# A minibinder for the DjlA N-terminal domain

A methionine lies among leucines and isoleucines on the helical face of this target, in a greasy patch bordered by a lysine and by acidic side chains. The target is a co-chaperone DjlA N-terminal domain-containing protein from Rhodobacterales, and the sequence may cover just one domain of it. The binder has 64 residues in three helices.

Target sequence: MIRVNILQRNNKDKGGPPLPDLPHALTPEDCLIAVMMTVSLSDGQIRTSELLRIEEIVDHLPVFASYDADRIKQVSQTVFDLMSEEDGLDALFGLVRENLPNHLWETAYAMACDVAAADAVMREGELRLLEEIRYELNIDRLHAAAIERGARARHMTL

Starting binder: MSEEEKEKEKEIEYAINEIIRVKGKISPEQREEARELLAKYIIQGTKGFVELFDGLIKFFKKLR

Backbone model:
Amino acid sequence: MIRVNILQRNNKDKGGPPLPDLPHALTPEDCLIAVMMTVSLSDGQIRTSELLRIEEIVDHLPVFASYDADRIKQVSQTVFDLMSEEDGLDALFGLVRENLPNHLWETAYAMACDVAAADAVMREGELRLLEEIRYELNIDRLHAAAIERGARARHMTL
Amino acid sequence: MSEEEKEKEKEIEYAINEIIRVKGKISPEQREEARELLAKYIIQGTKGFVELFDGLIKFFKKLR
């Protein structure tokens, strides 16, 4: 059995100190928020509807019931900094795989789809990002298609 | 006012309308607070992302 955990520090990986309080460690909730933020940052433009959708998800869904909102600024800064780096998105998904329980990987994808659908316009860059999220979080293609279609259906307008 | 300033004002008003649509009626004081937050950060593009999102979270926490 092979276990990989960014929070597990050993001589081979980093050669660093024992496990102090790690300022960059992500909780499962941080991971869900980070994935949603990648959607909002993916096309180089801030869309208020996407930010409001992320806030609404964090405010209402039970997985966030005990979430410390003071962490949001730190998580936002971490995601912003990583998205500014060429390999930063790969690093972000590595952190997510390490810190988000596997049973929540489809949840992360579903939340990302909801954010992408927030103003009824999914741009090509967002669609490519959703495909990358699907791949990085090992989501079944039929499940991903159903989740995306459901998000689009919920955000249709008259 | 320049064309650029007119576009930024439209973006702010759109965002305020989205806030009201999602959260319901807000007082005139809350509307002005939201406008000041948006005016400060939304015009910065992605550079304003962190501060705008943090500000929105705190603003909505006060609405509860």

All structures and binding outcomes here come from models, and none has been measured. Each mutant is built on and compared with the baseline, the best design up to that point. Replacements always refer to the binder and come in sets, so explanations for individual ones are inferences.

## The face under helix 3

The first mutant, E18D, I42V, V50Y and L56F, is predicted to be very harmful. It cannot be placed reliably on the target. In the baseline, binder Val50 sits against target Lys73, Ser76, Gln77 and Phe80, and binder Leu56 against target Leu51. Aromatic rings may crowd both spots, while the other two replacements shorten marginal side chains.

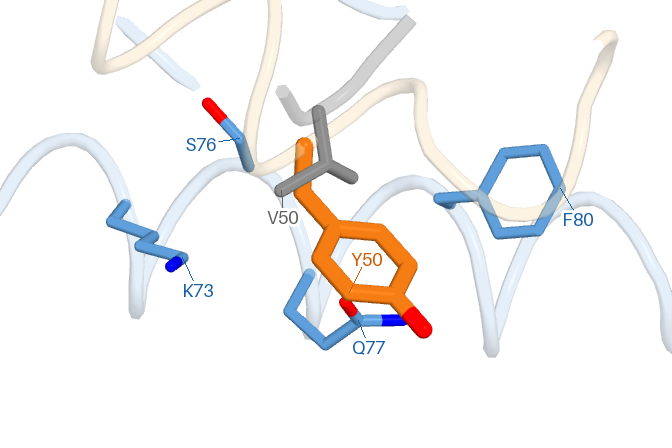
V50Y overlaid on the baseline pose near target Lys73, Ser76, Gln77 and Phe80, with the old side chain gray, the new one orange and target residues blue. Here and below, any dashes link polar atoms that lie close in one sampled model; the text counts only contacts that most of the models share.

L38F, I57F and R64K are predicted to be helpful, and become part of the baseline. Binder Ile57 touches target Glu55 and Ile72; Phe57 also reaches target Ile54 and Val58, suggesting that the ring fills a hydrophobic hollow more completely. On helix 2, binder Phe38 meets target Leu51, where the leucine had no steady partner. At the binder's tail, Lys64 keeps the arginine's salt bridge to target Asp59 but drops the one to Glu55.

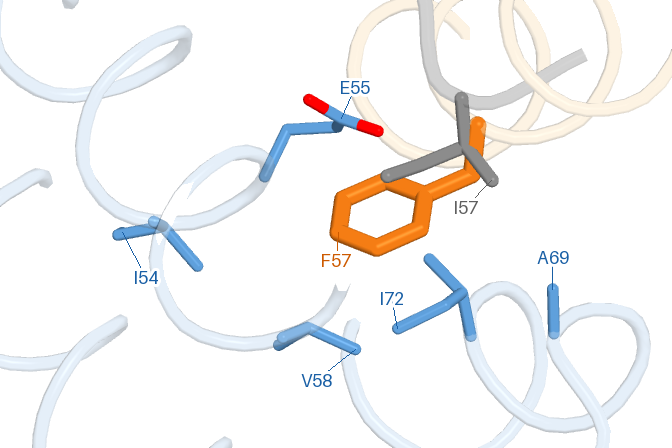
I57F with target Ile54, Glu55, Val58, Ala69 and Ile72.

The combination T46L, K47P and E51D is predicted to be harmful. At the start of helix 3, binder Leu46 keeps the threonine's contact with target Gly44 and trades target Leu41 for Ile46. Binder Pro47 only grazes target Phe80, as the lysine does. The clearer loss is binder Glu51's salt bridge to target Lys73, which the shorter aspartate apparently cannot reach.

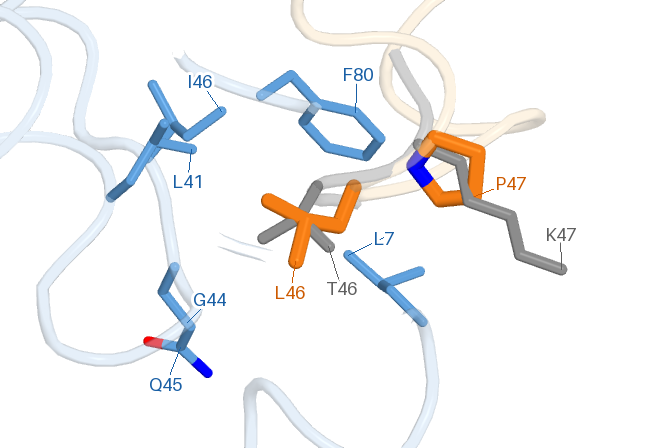
T46L and K47P with target Leu41, Gly44, Gln45, Ile46 and Phe80.

With E11N, Y14A, E51D and F57L, the predicted effect is harmful. Helix 1 gives up both Glu11's hydrogen bond and Tyr14's contact with target Thr48. Binder Asp51 again falls short of target Lys73, although binder Asp54 now pairs with it. Binder Leu57 loses target Ile54 and Val58, so these smaller side chains appear to loosen several parts of the interface.

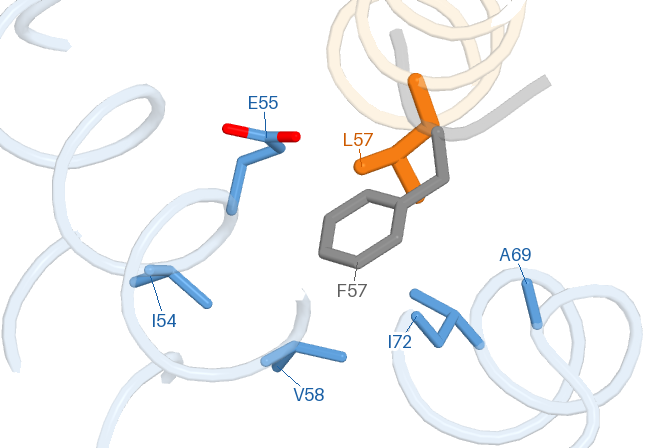
F57L with target Ile54, Glu55, Val58, Ala69 and Ile72.

## Target Thr48 and the hydrophobic centre

A15S, V50P, F53M and D54E are predicted to be helpful, and this mutant becomes the baseline. Binder Ser15 adds a hydrogen bond to target Thr48, which the alanine merely touches, though binder Glu11 and Tyr14 let go of that residue. Binder Pro50 keeps the valine's partners and adds target Phe80. Flexible binder Met53 retains target Met37, Leu51 and Ile54 and extends to Ser76. The longer acid, binder Glu54, forms a salt bridge with target Lys73. Any of these gains may contribute.

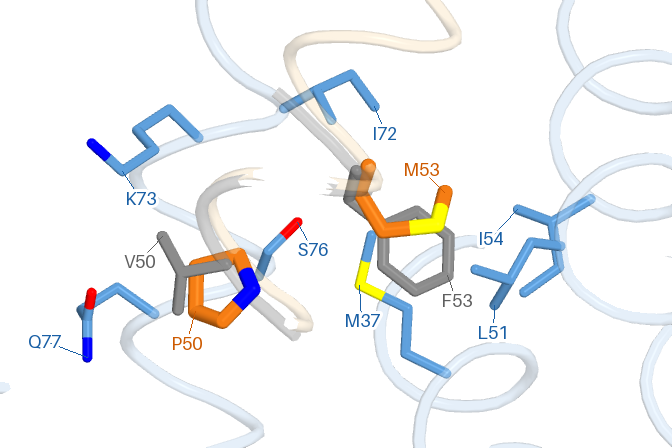
F53M and V50P with target Met37, Leu51, Ile54, Lys73, Ser76 and Gln77.

For S15N, I19L, F38I and F57L, the prediction is strongly harmful. Binder Asn15 adds a hydrogen bond to the backbone of target Thr48, and binder Leu19 still meets target Leu52. However, binder Phe38 rests on target Thr48 in this baseline and Ile38 has no steady partner, while binder Leu57 loses target Val58. Removing the two rings may cost more than the hydrogen bond returns.

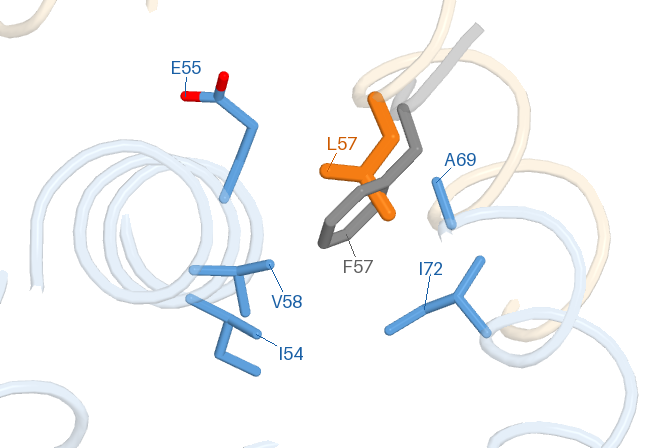
F57L with target Ile54, Glu55, Val58, Ala69 and Ile72.

The mutant carrying S15L, E54W, F57W and F60Y is predicted to be very harmful. Its larger rings do find new partners: binder Trp54 spreads over target Ala69, Asp70 and Ile72, Trp57 reaches target Ile54, and Tyr60 bonds to the backbone of target Thr48. Yet binder Leu15 cannot make the serine's hydrogen bond, and the salt bridges from binder positions 51 and 54 to target Lys73 disappear. Extra bulk seems a poor substitute for those polar pairings.

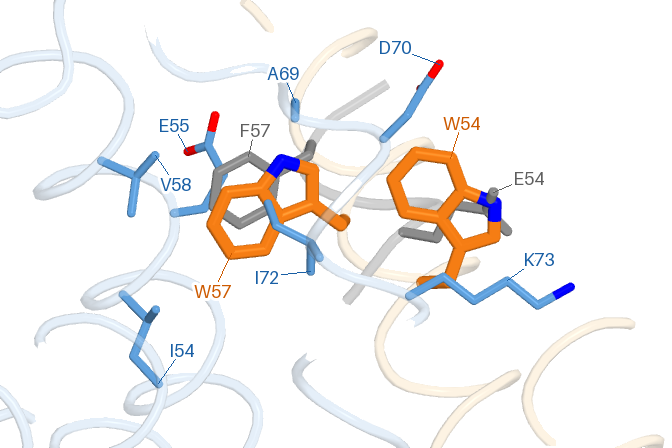
F57W and E54W with target Ile54, Glu55, Val58, Ala69, Asp70, Ile72 and Lys73.

S15T, R21S and F49W together are predicted to be highly harmful. Binder Phe49 nestles among target Met37, Leu41, Ile46, Leu51 and Ser76. Tryptophan loses target Leu51, and nearby binder Thr46 parts from target Leu41 and Gly44, as though the larger ring displaces this end of the helix. Binder Thr15 lacks the hydrogen bond to target Thr48 despite its hydroxyl. Binder Arg21 has only a faint contact to lose.

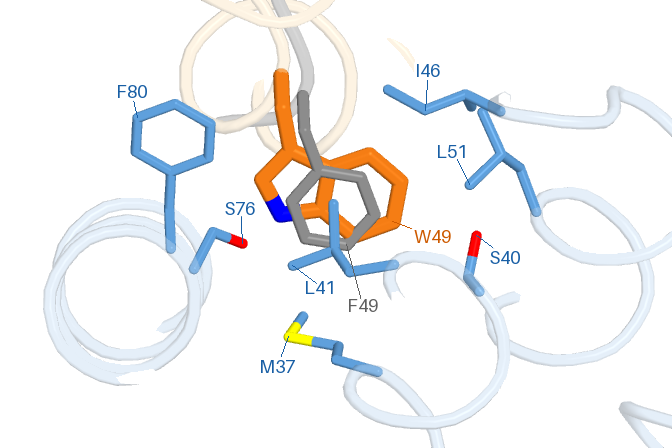
F49W with target Met37, Leu41, Ile46, Leu51, Ser76 and Phe80.

A large harmful effect is predicted for R21S, K23R, M53A and K64R. The arginines preserve the binder's salt bridges to target Glu55 and Asp59. Binder Ala53, however, scarcely reaches target Met37, Leu51 and Ser76, which the methionine covers. A cavity in the middle of the interface is the likeliest explanation.

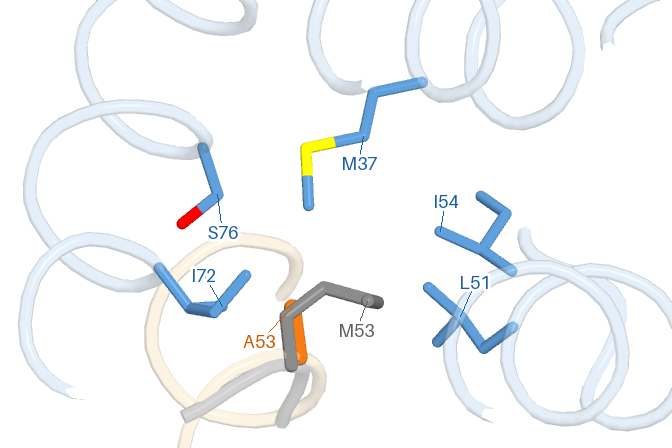
M53A with target Met37, Leu51, Ile54, Ile72 and Ser76.

## The pocket at target Met37 and its rim

S15P, F49Y, E51D and F60Q are predicted to be severely harmful. No dependable bound arrangement emerges, leaving only the old contacts as a guide. Tyrosine would put a hydroxyl into the greasy pocket around target Met37, and glutamine would replace the ring lying on target Leu52. Proline in the middle of binder helix 1 could also disturb the fold.

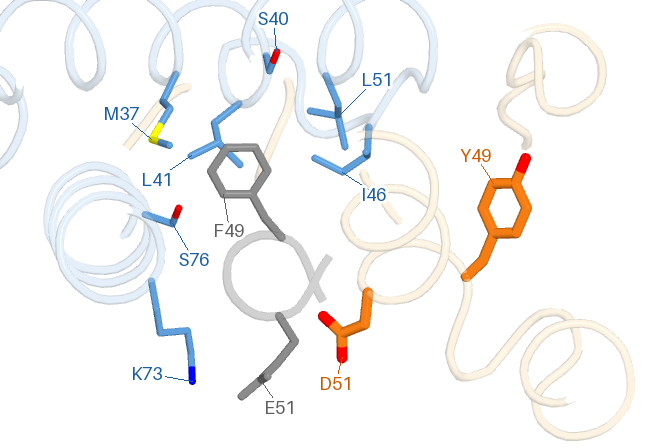
F49Y and E51D overlaid on the baseline pose, with target Met37, Leu41, Ile46, Leu51 and Lys73.

Combining T46I, F49Y, E54Q and F60H is also predicted to be very harmful, with the binder's position left uncertain. Binder Tyr49 and His60 bring polar groups to hydrophobic contacts, and neutral Gln54 cannot form a salt bridge with target Lys73. The part played by binder Ile46 is unclear.

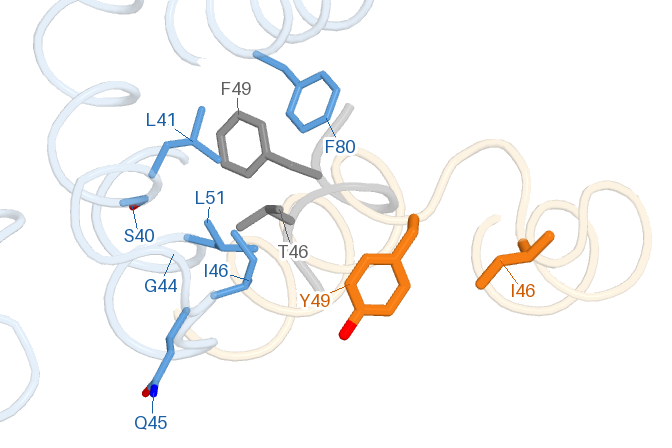
T46I and F49Y overlaid on the baseline pose, with target Leu41, Gly44, Ile46, Leu51 and Phe80.

The prediction for T46W, P50Y, L56I and F57I is strongly harmful, and no credible complex is found. Large rings replace compact binder residues beside target Gly44 and Ser76, where room may be limited. Binder position 57 meanwhile returns to the isoleucine that, in the starting design, does not reach target Val58.

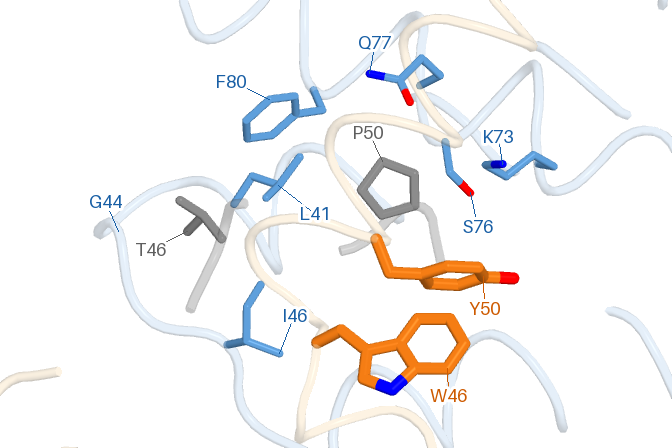
T46W and P50Y overlaid on the baseline pose, with target Leu41, Gly44, Lys73, Ser76, Gln77 and Phe80.

I42V, F49V, E51Q and F57M are predicted to be harmful. Binder Val42 still touches target Ile46, but binder Val49 no longer reaches target Met37 or Ser76 and probably underfills the pocket. Binder Gln51 loses the salt bridge to target Lys73. Binder Met57 keeps target Val58 and Ile72 while shifting from Glu55 toward Asp68 and Ala69.

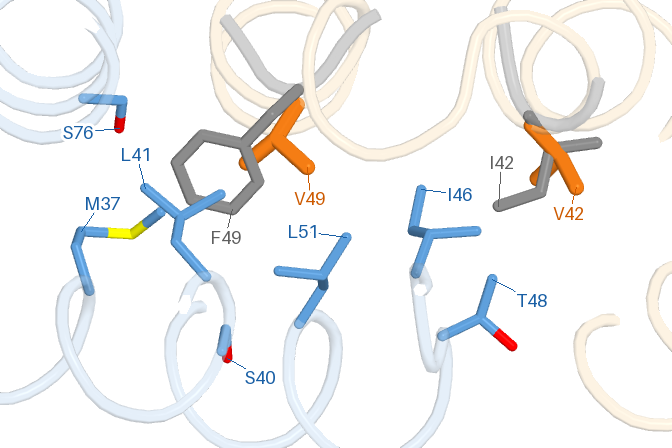
F49V and I42V with target Met37, Leu41, Ile46, Thr48, Leu51 and Ser76.

## Along helix 3, from target Phe80 to Asp59

K47Y, P50E and F60S make a mutant predicted to be highly harmful, for which the model settles on no trustworthy placement. Glutamate puts a charge where binder Pro50 fits closely against the target helix bearing Ser76 and Gln77. Serine removes the ring covering target Leu52 and Glu55. Binder Lys47 has little contact to lose.

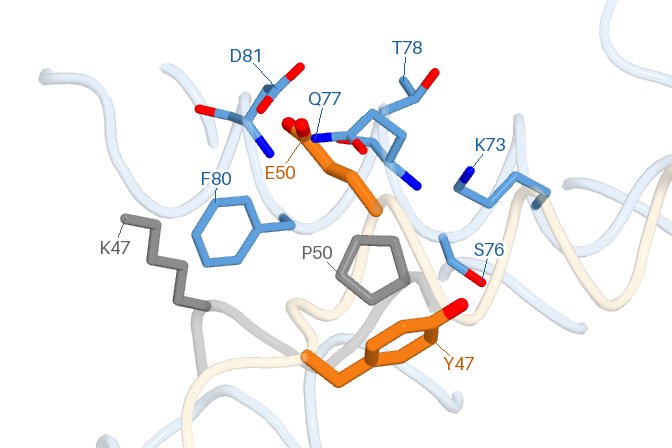
P50E and K47Y overlaid on the baseline pose, with target Lys73, Ser76, Gln77, Phe80 and Asp81.

The replacements T46I, M53L, E54Y and K64Y are predicted to be very harmful. The modelled complex is unreliable, but the tyrosines necessarily remove the charges that pair with target Lys73 and Asp59. Branched binder Leu53 may also suit the surface at target Met37 less well than methionine.

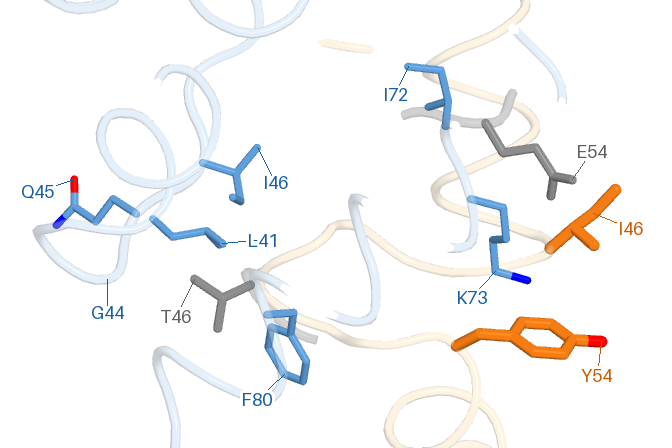
T46I and E54Y overlaid on the baseline pose, with target Leu41, Gly44, Ile72, Lys73 and Phe80.

E18T, T46L, E51D and F60L are predicted to be severely harmful, again without a convincing bound structure. Binder Glu18 only skims target Thr48, Ser49 and Leu52, and both new leucines offer nonpolar surface. Shortening binder Glu51 may weaken its pairing with target Lys73, but the old contacts do not explain so large a drop.

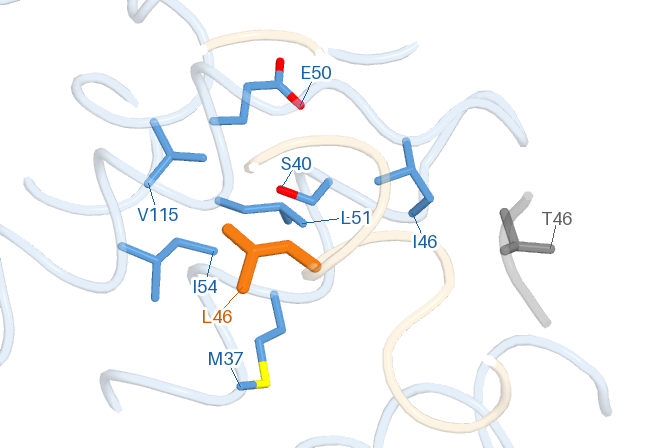
T46L overlaid on the baseline pose, with target Met37, Ser40, Ile46, Leu51 and Ile54.

The set V22A, T46L, K47P and F60L is predicted to be helpful and is carried into the baseline. Binder Leu46 lies against target Gly44 and Ile46, giving up Leu41 and Phe80. Binder Pro47 now settles on target Phe80, and proline generally suits a helix's first turn. Binder Leu60 keeps the phenylalanine's partners, target Leu52 and Glu55, while binder Ala22 remains peripheral.

T46L appears earlier in harmful mutants, once with K47P and once with F60L, and both of those contain E51D. That casts suspicion on the aspartate. Still, binder Glu51 loses its salt bridge here too, so that bond alone cannot explain the difference.

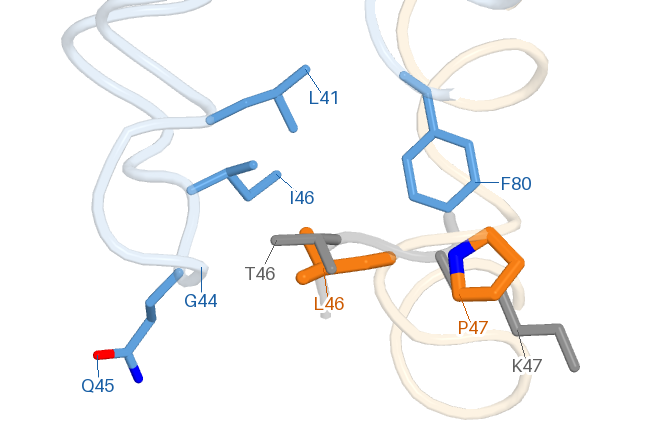
T46L and K47P with target Leu41, Gly44, Gln45, Ile46 and Phe80.

For E18D, P50N, E54K and L56D, a strongly harmful effect is predicted, and the binding position becomes uncertain. Binder Lys54 would face the like charge of target Lys73. Binder Asp56 would put an acid against target Leu51 and Leu52, and Asn50 replaces the compact ring beside target Ser76 and Gln77.

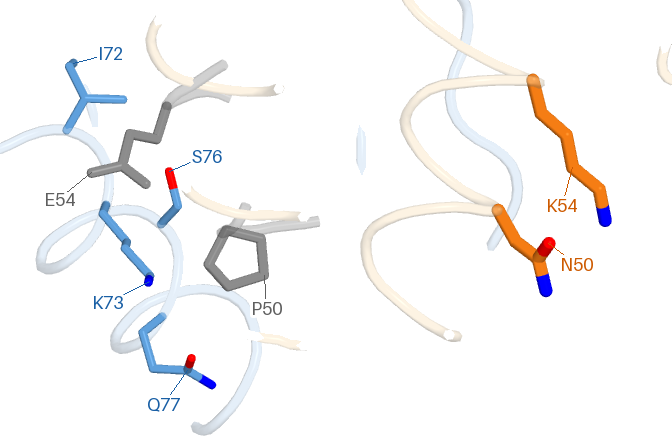
P50N and E54K overlaid on the baseline pose, with target Ile72, Lys73, Ser76 and Gln77.

F49M, L56F, F57Y and L60S are predicted to be very harmful, with no well-defined complex. They alter binder side chains all along the hydrophobic strip. Met49 lacks the ring that meets target Met37, Phe56 may crowd target Leu51, Tyr57 adds a hydroxyl near target Val58, and Ser60 offers little to target Leu52.

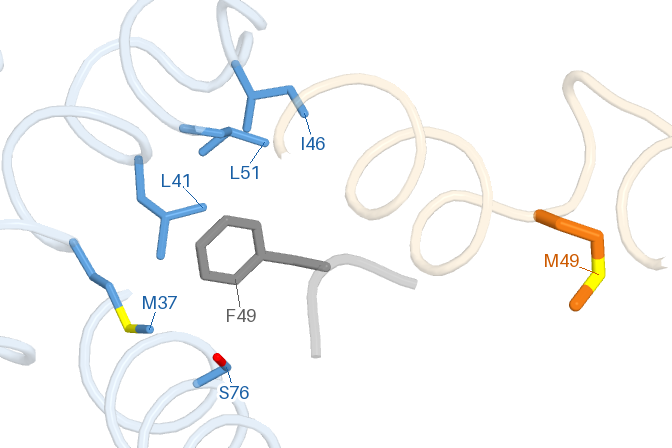
F49M overlaid on the baseline pose, with target Met37, Leu41, Ile46, Leu51 and Ser76.

## The resulting interface

The best design is the baseline reached with V22A, T46L, K47P and F60L. It also carries L38F, I57F and R64K, along with A15S, V50P, F53M and D54E. It is predicted to be far better than the starting binder, and its interface is modelled with confidence.

Final binder: MSEEEKEKEKEIEYSINEIIRAKGKISPEQREEARELFAKYIIQGLPGFPELMEGLFKFLKKLK

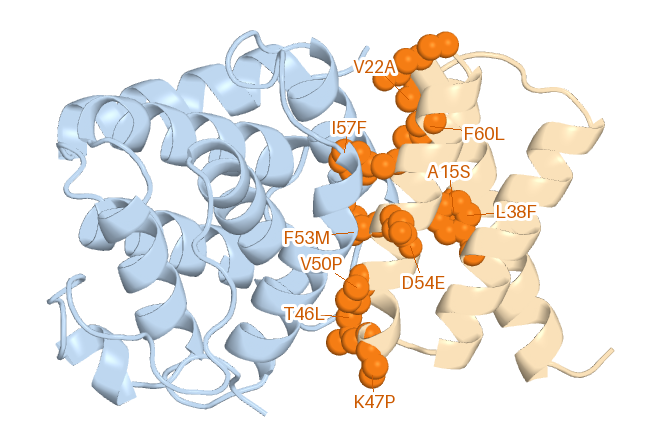
The final complex, with the target pale blue, the binder pale orange and side chains that differ from the start as orange spheres.

## What the target wants

The predictions favor a hydrophobic strip on binder helix 3. It has phenylalanine at 49 for target Met37, Leu41 and Ile46, methionine at 53 for target Met37 and Leu51, and phenylalanine at 57 for target Ile54, Val58 and Ile72. Binder leucines at 52, 56 and 60 cover the target's Leu51 and Leu52. At the head of the helix, Leu46, Pro47 and Pro50 fit against the target's Gly44 loop and the surface from Ser76 to Phe80. Helix 2 adds Phe38 on target Thr48 and Tyr41 on target Ile46.

Around the rim, the predictions favor binder Ser15 bonding to target Thr48, binder Glu54 opposite target Lys73, and binder lysines at 23 and 64 facing target Glu55 and Asp59.

They disfavor replacing binder Phe49 or Phe57, cutting position 53 down to alanine, putting bulky or polar residues at 50, or making 56 or 60 polar. Shortening binder Glu51 and removing the acid at 54 are also best avoided. None of these replacements is tested alone, so the patterns that recur across mutants deserve the most weight.